Biochemist: The target is an NADH-quinone oxidoreductase from Bacteroidota, possibly a single domain of it: MNTDEILKNIKDAFVSDVIDILKKSETRVIISIKPSSLLQIAEYVFKKLEFRFIIATANHTKKGFEILYHFSKDEIGLIANLHVVLPVEKPEIESLSNMFSATNWIEREMHELYGIVFKNHPEPKKLISEGNWAEGVYPYRREFK

The starting design is a 70-residue minibinder: SEERRMALSFIFFVIYYSDRIDPDDFRESIKDRADYLKKRGMKDLLKEAIYDYRSYLDDDIFKLLMKLVN

Here is the predicted structure of the unmutated complex.
């Protein structure tokens, strides 16, 4: 499957959960999805479409907390990014750590730096005990006025 | 390793957020992230990641990253 066929496949499989698709190039795509659909779409991309999970990145923007989950289809050099936006006042999302052990460290970092809550994380104590910061102090949070 | 994953997280943030957020916010964010990772002794890993993903970086972004990590 080429890039366009992969994008159509995902869009058709998750019609109500895909908010937008941005094709930046044949090798770089961003698929904005409902946060509640992250686990099922990530599972589909991993198991059905046979992508490899690479890493996740987060940022605090005017929209809230944005997360990109980076997946690679190495055969065609495609990096497909699942994109979610979380509200700052209730920044919760399902943990991917039961599916991808590599996200354990990444989710811990995001929790420590932003206060994002990863539901059903297999090691919840690691999410709490990492930094030198007091509980509720999140150094990567920003003010926008 | 954790450090290698953090360096990968840094470079992927650069690649995929450089044109998604306000340019000044982006520059401030990557500076803060680079400073944090350098304090953890990760300068060489950051340089390695920048070169490994060179083909994904515009020349202006590459030059900025090399200034930030040196």
């Amino acid at each position: 499957m080429n890039t366009d066929e992969i994008l159509k496949n995902i869009k058709d499989a998750f019609v109500s959960d895909v908010i937008d698709i941005l094709k930046k190039s044949e090798t770089r795509v961003i698929i904005s999805i409902k946060p509640s659909s992250l686990l099922q779409i990530a599972e589909y991309v991993f198991k059905k479409l046979e992508f490899r999970f690479i890493i996740a990145t987060a940022n605090h923007t005017k929209k809230g907390f944005e997360i990109l989950y980076h997946f690679s289809k190495d055969e065609i050099g495609l990096i497909a990014n699942l994109h979610v936006v979380l509200p700052v006042e209730k920044p919760e999302i399902e943990s991917l750590s039961n599916m991808f052990s590599a996200t354990n460290w990444i989710e811990r970092e995001m929790h420590e730096l932003y206060g994002i809550v990863f539901k059903n994380h297999p090691e919840p104590k690691k999410l709490i005990s990492e930094g030198n910061w007091a509980e509720g102090v999140y150094p990567y949070r920003r003010e926008f006025k | 390793s954790e450090e290698r994953r953090m360096a990968l997280s840094f470079i992927f943030f650069v690649i995929y957020y450089s044109d998604r957020i306000d340019p000044d916010d982006f520059r401030e964010s990557i500076k803060d992230r680079a400073d944090y990772l350098k304090k953890r002794g990760m300068k060489d890993l950051l340089k390695e990641a920048i070169y490994d993903y060179r083909s994904y970086l515009d020349d202006d972004i590459f030059k900025l990253l090399m200034k930030l990590v040196n």

Where does it sit?

Structural biologist: Its first helix lies across the target's strands, which carry Ile55, Leu68 and His70, and reaches Trp105 on a target helix. Its second helix approaches target Tyr114 and the loop bearing Arg142. Every structure and effect on binding here is a computational call, not a measurement.

Biochemist: Does R5I with Y16Q make this a weaker binder?

Structural biologist: Not weaker, just about equivalent in the prediction. Ile5 rests on target Trp105, as arginine does. Gln16 gives up tyrosine's contacts with target Arg28 and Ile79 but hydrogen-bonds to Asn81, perhaps an even trade. The starting design remains the parent sequence, the best so far, on which the next variant is built.

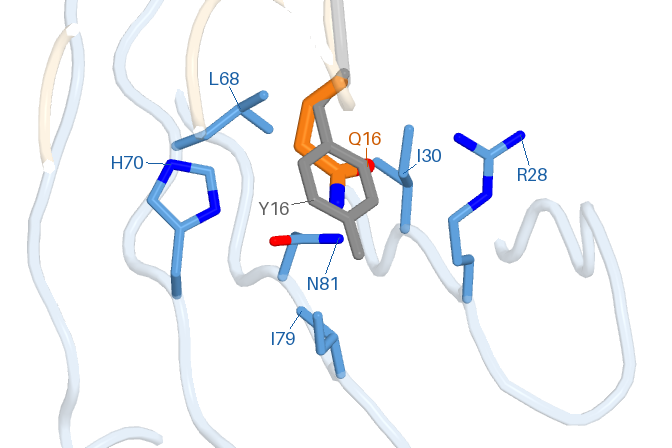
Y16Q, with the old side chain gray, the new one orange, and target Arg28, Leu68, His70 and Asn81 among the residues in blue. The close-ups each come from a single predicted structure, whose polar contacts are dashed; the description keeps to bonds found in a majority of the models.

Biochemist: How does binding shift, if at all, with R5M and S9Q?

Structural biologist: It is predicted to shift upward. Met5 keeps the contact with target Trp105 and adds Ile55. Where Ser9 only grazes the surface, the longer Gln9 lies against target Ile55 and Thr57 and hydrogen-bonds to Glu109 and the Ala56 backbone. Either substitution could contribute, and both enter the parent sequence.

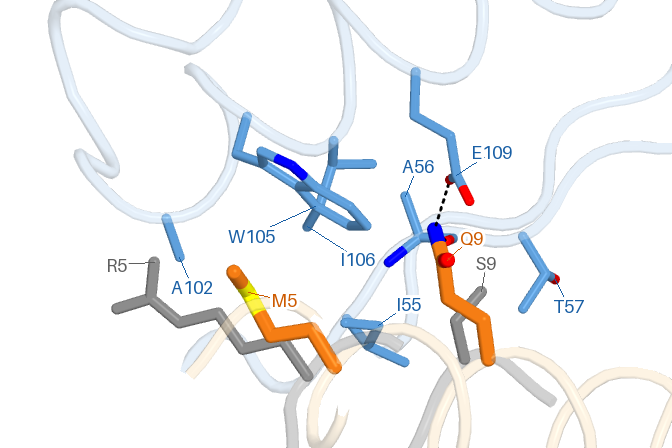
S9Q and R5M beside target Ile55, Ala56, Trp105 and Glu109.

Biochemist: Do E28H and D32N weaken or strengthen binding?

Structural biologist: Neither; computed binding is steady. The binder's Glu28 and Asp32 have no lasting target contact. His28 meets target Lys145, and Asn32 skims Pro139 and Tyr140, apparently too little to matter. The parent sequence stays.

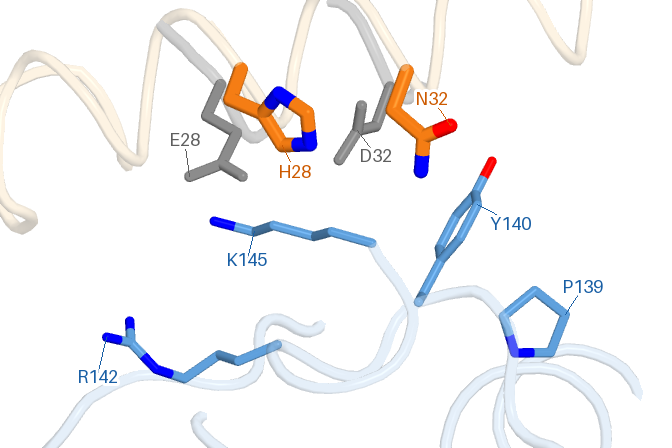
D32N and E28H near target Pro139, Tyr140, Arg142 and Lys145.

Biochemist: How does L8G with Q9K look for binding?

Structural biologist: Very poor; predicted binding deteriorates sharply, and the pair is dropped. Binder Leu8 and Gln9 both cover target Ile55, but the variant cannot be placed reliably, so its contacts are unknown. Glycine may loosen the helix, and lysine may not reproduce glutamine's hydrogen bonding.

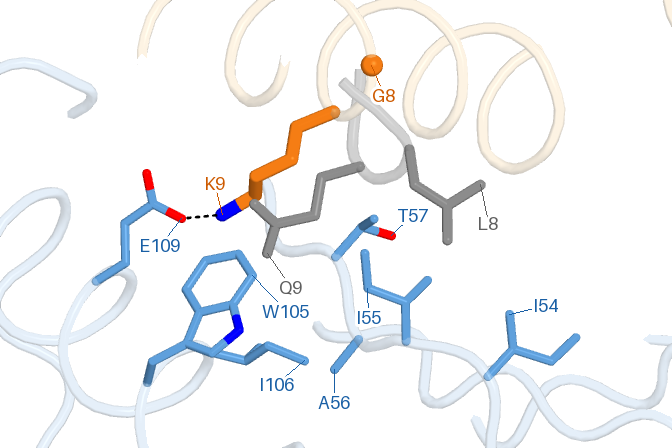
Q9K and L8G with target Ile55, Ala56, Thr57 and Glu109.

Biochemist: What do Y16L and R33A do to affinity?

Structural biologist: They lower predicted affinity greatly, so neither is kept. They remove a ring lying against target Arg28, His70, Ile79 and Asn81, and an arginine that hydrogen-bonds to target Tyr114 and the Ala58 backbone. No trustworthy arrangement emerges, and I cannot divide the blame.

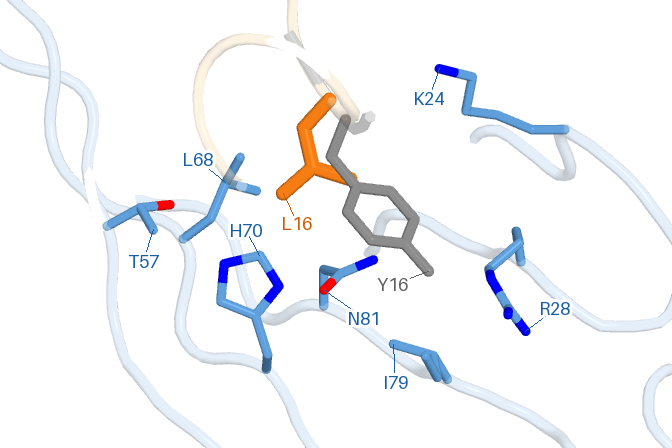
Y16L with target Arg28, His70, Ile79 and Asn81.

Biochemist: Might Q9N with R20L make it a weaker binder?

Structural biologist: No, the model finds it equivalent. Asn9 keeps the bond to the target's Ala56 backbone but loses glutamine's other contacts. Leu20 trades arginine's polar links to target Glu66 and His83 for nonpolar contact with Ile30 and Leu68. Gains and losses may cancel, and the parent sequence stands.

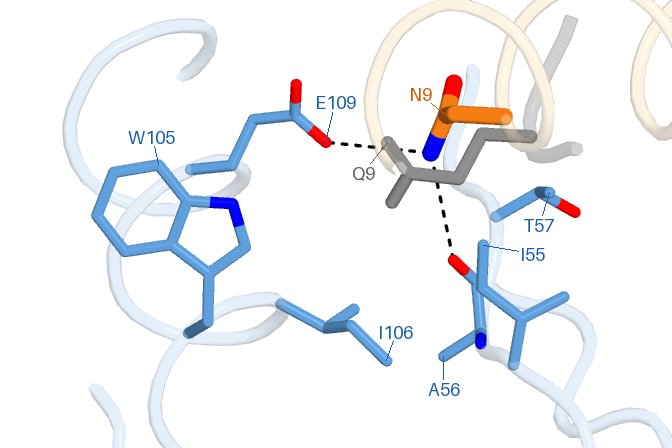
Q9N beside target Ile55, Ala56, Thr57 and Glu109.

Biochemist: Could you tell me how binding shifts with Q9S and F12Q?

Structural biologist: It shifts far downward in the prediction, with no dependable bound structure, and both are discarded. Serine shortens the reach of binder position 9, while Gln12 replaces a ring seated among target Ile54, Ile55, His70 and Ile79. A polar amide probably suits that largely hydrophobic patch poorly, though its effect is not isolated.

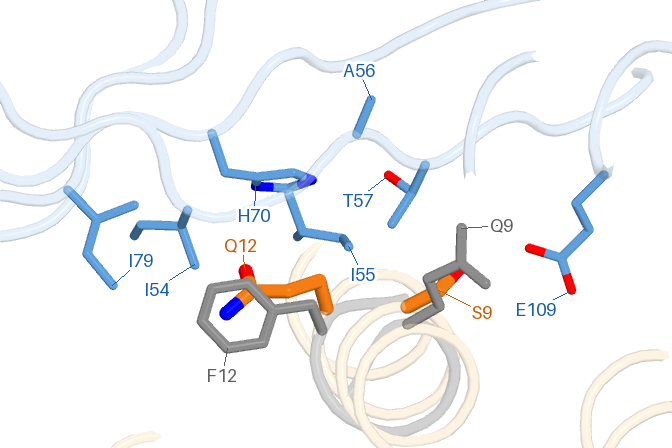
Q9S and F12Q with target Ile54, Ile55, Ala56 and His70.

Biochemist: Does Q9F with E28I weaken or strengthen binding?

Structural biologist: It weakens modelled binding, so the parent sequence is retained. The variant's placement is uncertain. Binder Glu28 has no stable contact to lose, so I suspect the rigid bulk of Phe9 fits badly where glutamine meets target Ile55, Ala56 and Thr57.

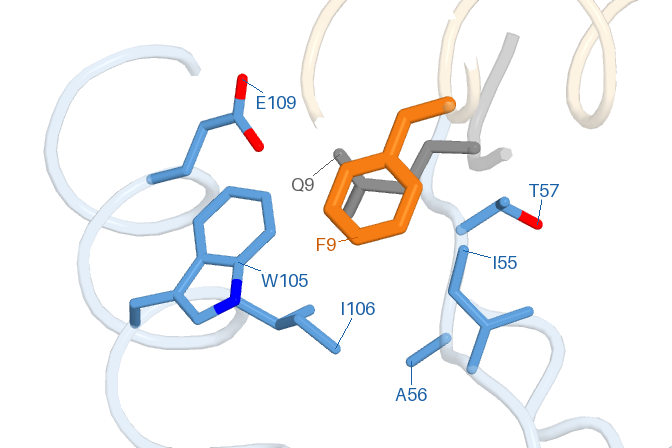
Q9F with target Ile55, Ala56, Thr57 and Trp105.

Biochemist: How do M6L and R33M look?

Structural biologist: Poor; binding is expected to deteriorate, and neither carries forward. In the parent sequence, Met6 leans on target Trp105, and Arg33 donates hydrogen bonds to target Ala58 and Tyr114, which methionine cannot do. Without a credible structure for the variant, the cause stays open.

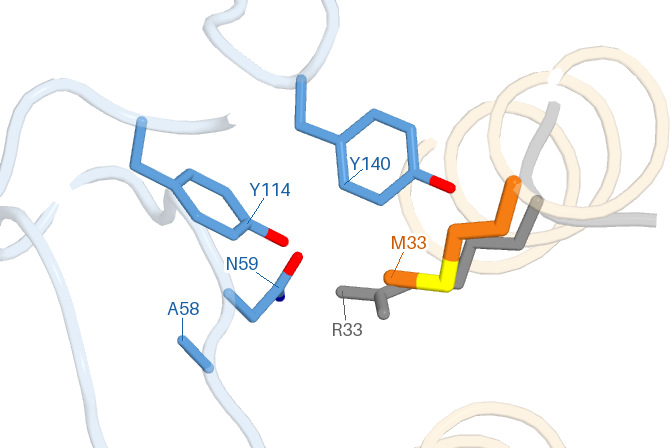
R33M with target Ala58, Asn59, Tyr114 and Tyr140.

Biochemist: What does Q9I with Y16H do to affinity?

Structural biologist: Nothing meaningful; predicted affinity holds steady. Ile9 still touches target Ile55 but has no side-chain hydrogen bonds. His16 keeps a ring against target Arg28 and His70, exchanges Ile79 for Leu68 and hydrogen-bonds to Asn81. Glutamine's bonds seem dispensable in this pairing. The parent sequence is unchanged.

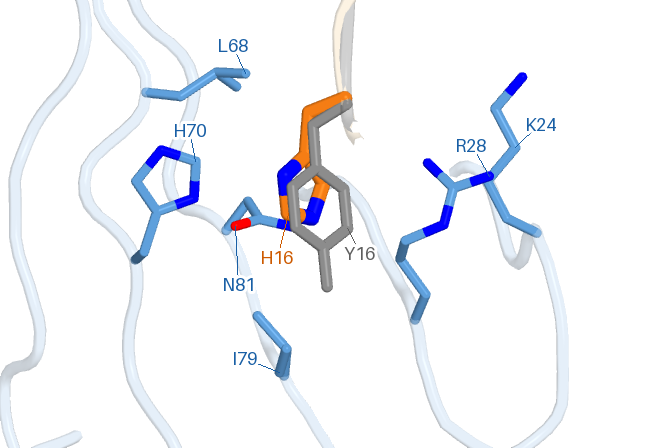
Y16H among target Arg28, Leu68, His70 and Asn81.

Biochemist: I wonder whether Y16F and D19E make the binder weaker.

Structural biologist: Not weaker; predicted to be stronger, in fact. Phe16 keeps tyrosine's contacts and adds target Ile30, while Glu19 preserves aspartate's salt bridge to target Lys24. Shedding the hydroxyl may let the ring settle among nonpolar neighbours, although the longer acid could also contribute. Both join the parent sequence.

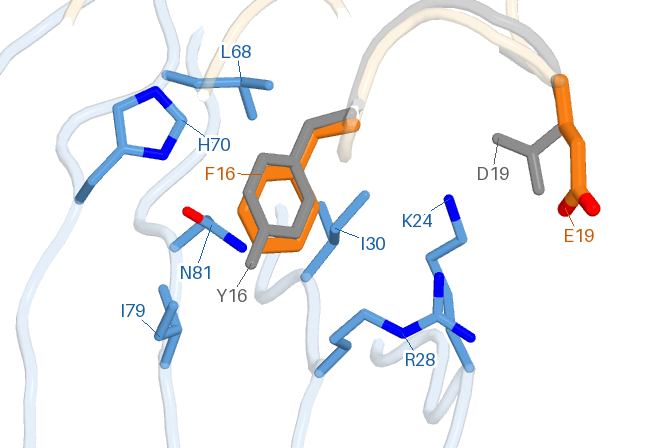
Y16F and D19E beside target Lys24, Arg28, Ile30 and His70.

Biochemist: Is there any shift with Q9I and Y17K?

Structural biologist: Computed binding shifts downward, so neither is adopted. Ile9 again forfeits glutamine's hydrogen bonds. Lys17 keeps target Leu68 and reaches the Glu66 backbone, but loses tyrosine's contacts with Thr57 and Asn59. Binder Arg20 also ends up near the like charge of target Lys63. Since Q9I is tolerated in an earlier pairing, losing the ring at 17 is the likelier cause.

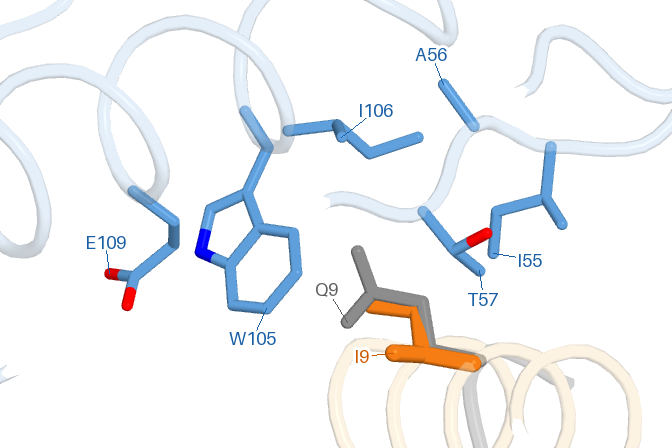
Q9I beside target Ile55, Thr57 and Trp105.

Biochemist: Do E19D and R33Q weaken or strengthen binding?

Structural biologist: They strengthen it, by prediction, and both pass into the parent sequence. Binder position 19 returns to aspartate, still paired with target Lys24. Binder Arg33 by now only brushes target Ala58, and Gln33 makes no consistent contact. These contacts do not explain the gain.

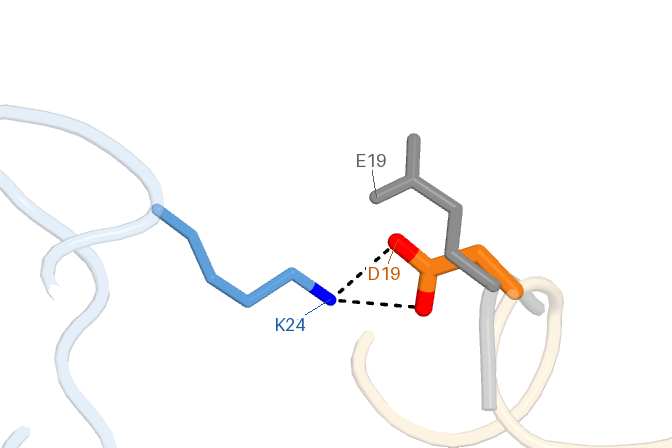
E19D beside target Lys24.

Biochemist: How does Y17F with R20L look for binding?

Structural biologist: Promising: modelled binding improves. Phe17 loses the hydrogen bond to target Thr57 but keeps its packing and adds Ala58 and Glu66. Leu20 gives up the salt bridge to target Glu66 and nestles against Ile30, Leu68 and His83. Lying a helical turn apart, the two plausibly form one hydrophobic surface over target Leu68. Both are kept.

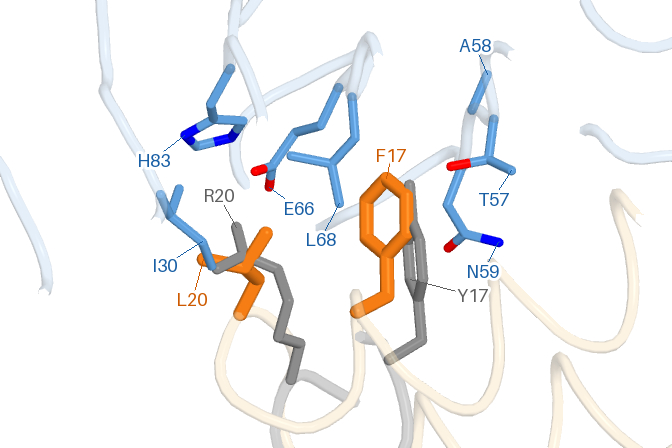
Y17F and R20L against target Ile30, Asn59, Leu68 and His83.

Biochemist: What do E2D and L8I do to affinity?

Structural biologist: Nothing of note; computed affinity holds. Asp2 touches and hydrogen-bonds to target Trp105, as glutamate does. Ile8 makes less contact with target Ile55 than leucine, and binder Met5 slips off target Ile106, at no evident cost. The parent sequence stays.

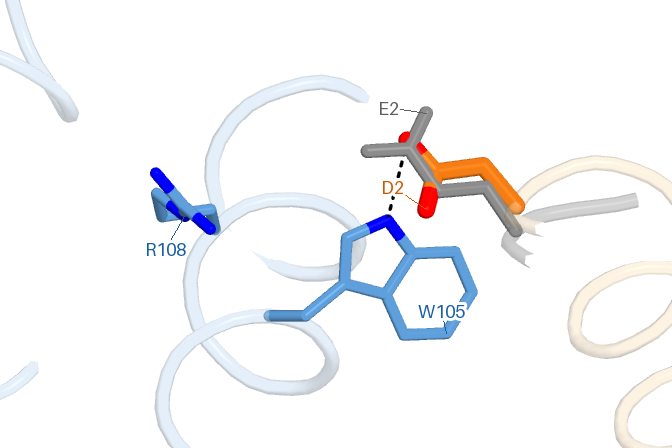
E2D near target Trp105 and Arg108.

Biochemist: Would E2Y with F12L make this a weaker binder?

Structural biologist: Yes, a much weaker one in the prediction, and it is set aside. Tyr2 stays on target Trp105, with its hydrogen bond now going to Glu109. Leu12 scarcely reaches the target, whereas Phe12 covers Ile54, Ile55 and His70. Binder Met5 and Met6 also lose contacts. Hydrophobicity alone seems insufficient at 12, though Tyr2 may share the blame.

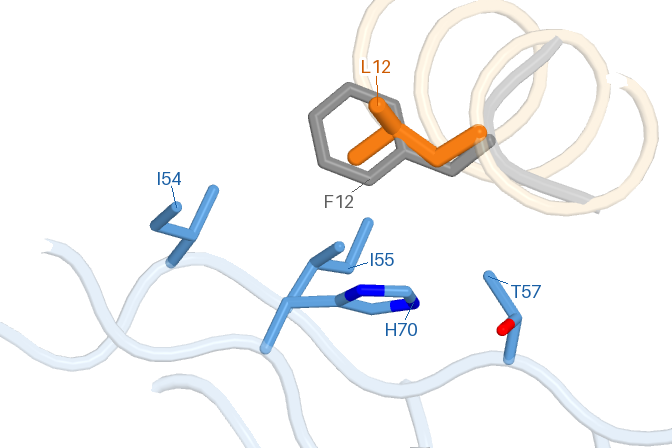
F12L with target Ile54, Ile55, Thr57 and His70.

Biochemist: How does binding shift, if at all, with F26H and D32L?

Structural biologist: The predicted shift is upward, and both enter the parent sequence. Neither residue at binder position 26 has a lasting target contact. Asp32, which in this parent sequence pairs with target Arg142, gives way to a leucine lying on target Tyr140. That nonpolar contact may help, but an indirect effect of His26 is possible.

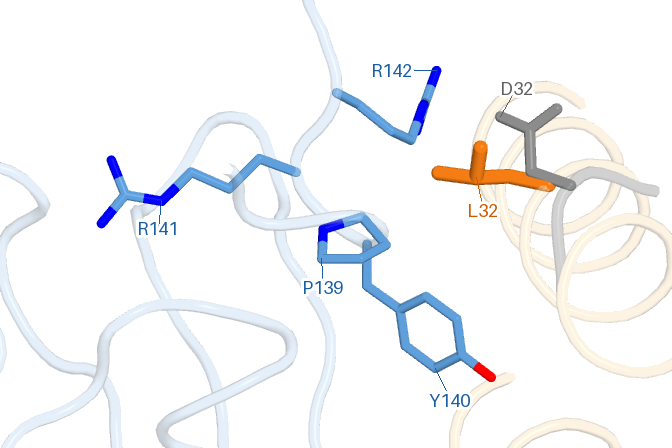
D32L beside target Pro139, Tyr140, Arg141 and Arg142.

Biochemist: Does E2R with M6A weaken or strengthen binding?

Structural biologist: Neither; it is expected to stay level. Arg2 still rests on target Trp105, exchanging the hydrogen bond there for salt bridges to Glu109 and Glu112. Ala6 loses methionine's contact with that tryptophan, perhaps offsetting any gain. Neither substitution is retained.

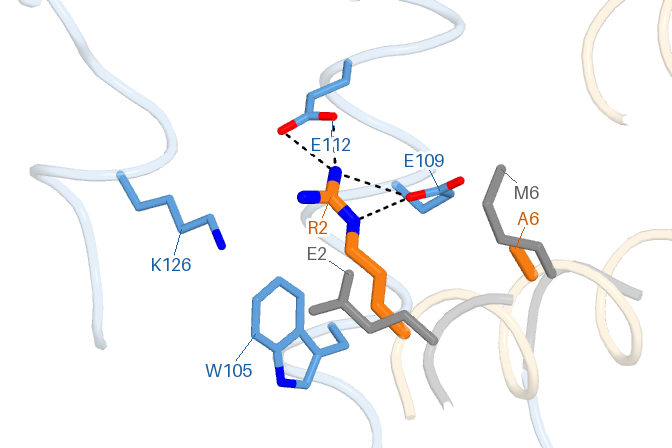
E2R and M6A near target Trp105, Glu109 and Glu112.

Biochemist: How do L8D and S29D look?

Structural biologist: Unremarkable, with predicted binding unchanged, so the parent sequence stands. Asp8 only skims target Ile55, which leucine covers. Asp29 keeps serine's hydrogen bond to target Asn59 and turns the one to Arg142 into a salt bridge, which may compensate.

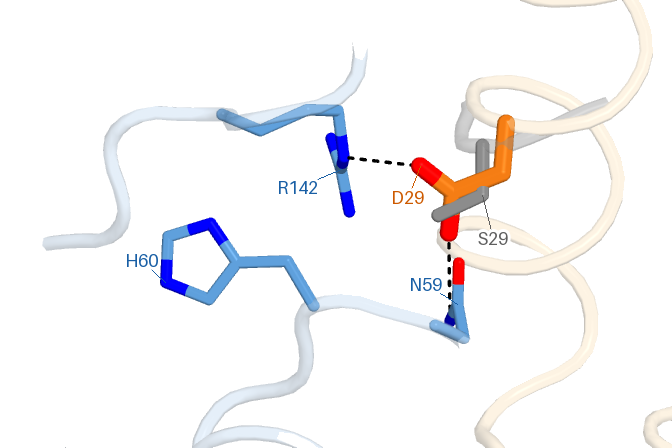
S29D beside target Asn59, His60 and Arg142.

Biochemist: Which design comes out best overall?

Structural biologist: The one carrying R5M, S9Q, Y16F, Y17F, R20L, F26H, D32L and R33Q: SEERMMALQFIFFVIFFSDLIDPDDHRESIKLQADYLKKRGMKDLLKEAIYDYRSYLDDDIFKLLMKLVN

It is predicted to bind far better than the starting design, and its interface is modelled with confidence.

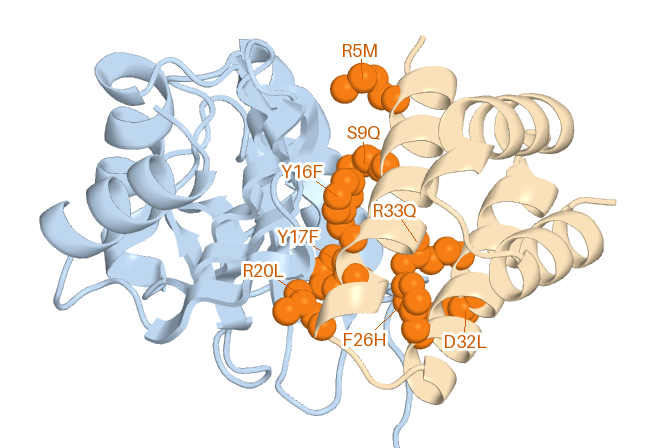
The whole final complex, with the target pale blue, the binder pale orange and side chains that differ from the start as orange spheres.

Biochemist: So what does this target want from a binder?

Structural biologist: The predictions favor a largely hydrophobic first-helix face across the target's strands, though paired substitutions make individual credit an inference. Binder Phe12 covers target Ile54, Ile55 and His70; Phe16 meets target Arg28, His70 and Ile79; and Phe17 and Leu20 share target Leu68. Binder Met5 spans target Ile55, Trp105 and Ile106. At binder position 9, glutamine combines packing with a hydrogen bond to the target's Ala56 backbone, while asparagine and isoleucine pass in some pairings.

Around that core, the favored design keeps an acid at 19 near target Lys24 and Arg28. Its second helix offers Asp25 and Ser29 to target Arg142, and Leu32, Gln33 and Tyr36 to target Tyr140. Binder position 2 tolerates either charge.

The predictions argue against smaller or polar replacements for Phe12, lysine at 17, and lysine or phenylalanine at 9. Glycine at 8, leucine at 16, and alanine or methionine at 33 also deserve caution, since each appears only in a variant predicted to bind worse.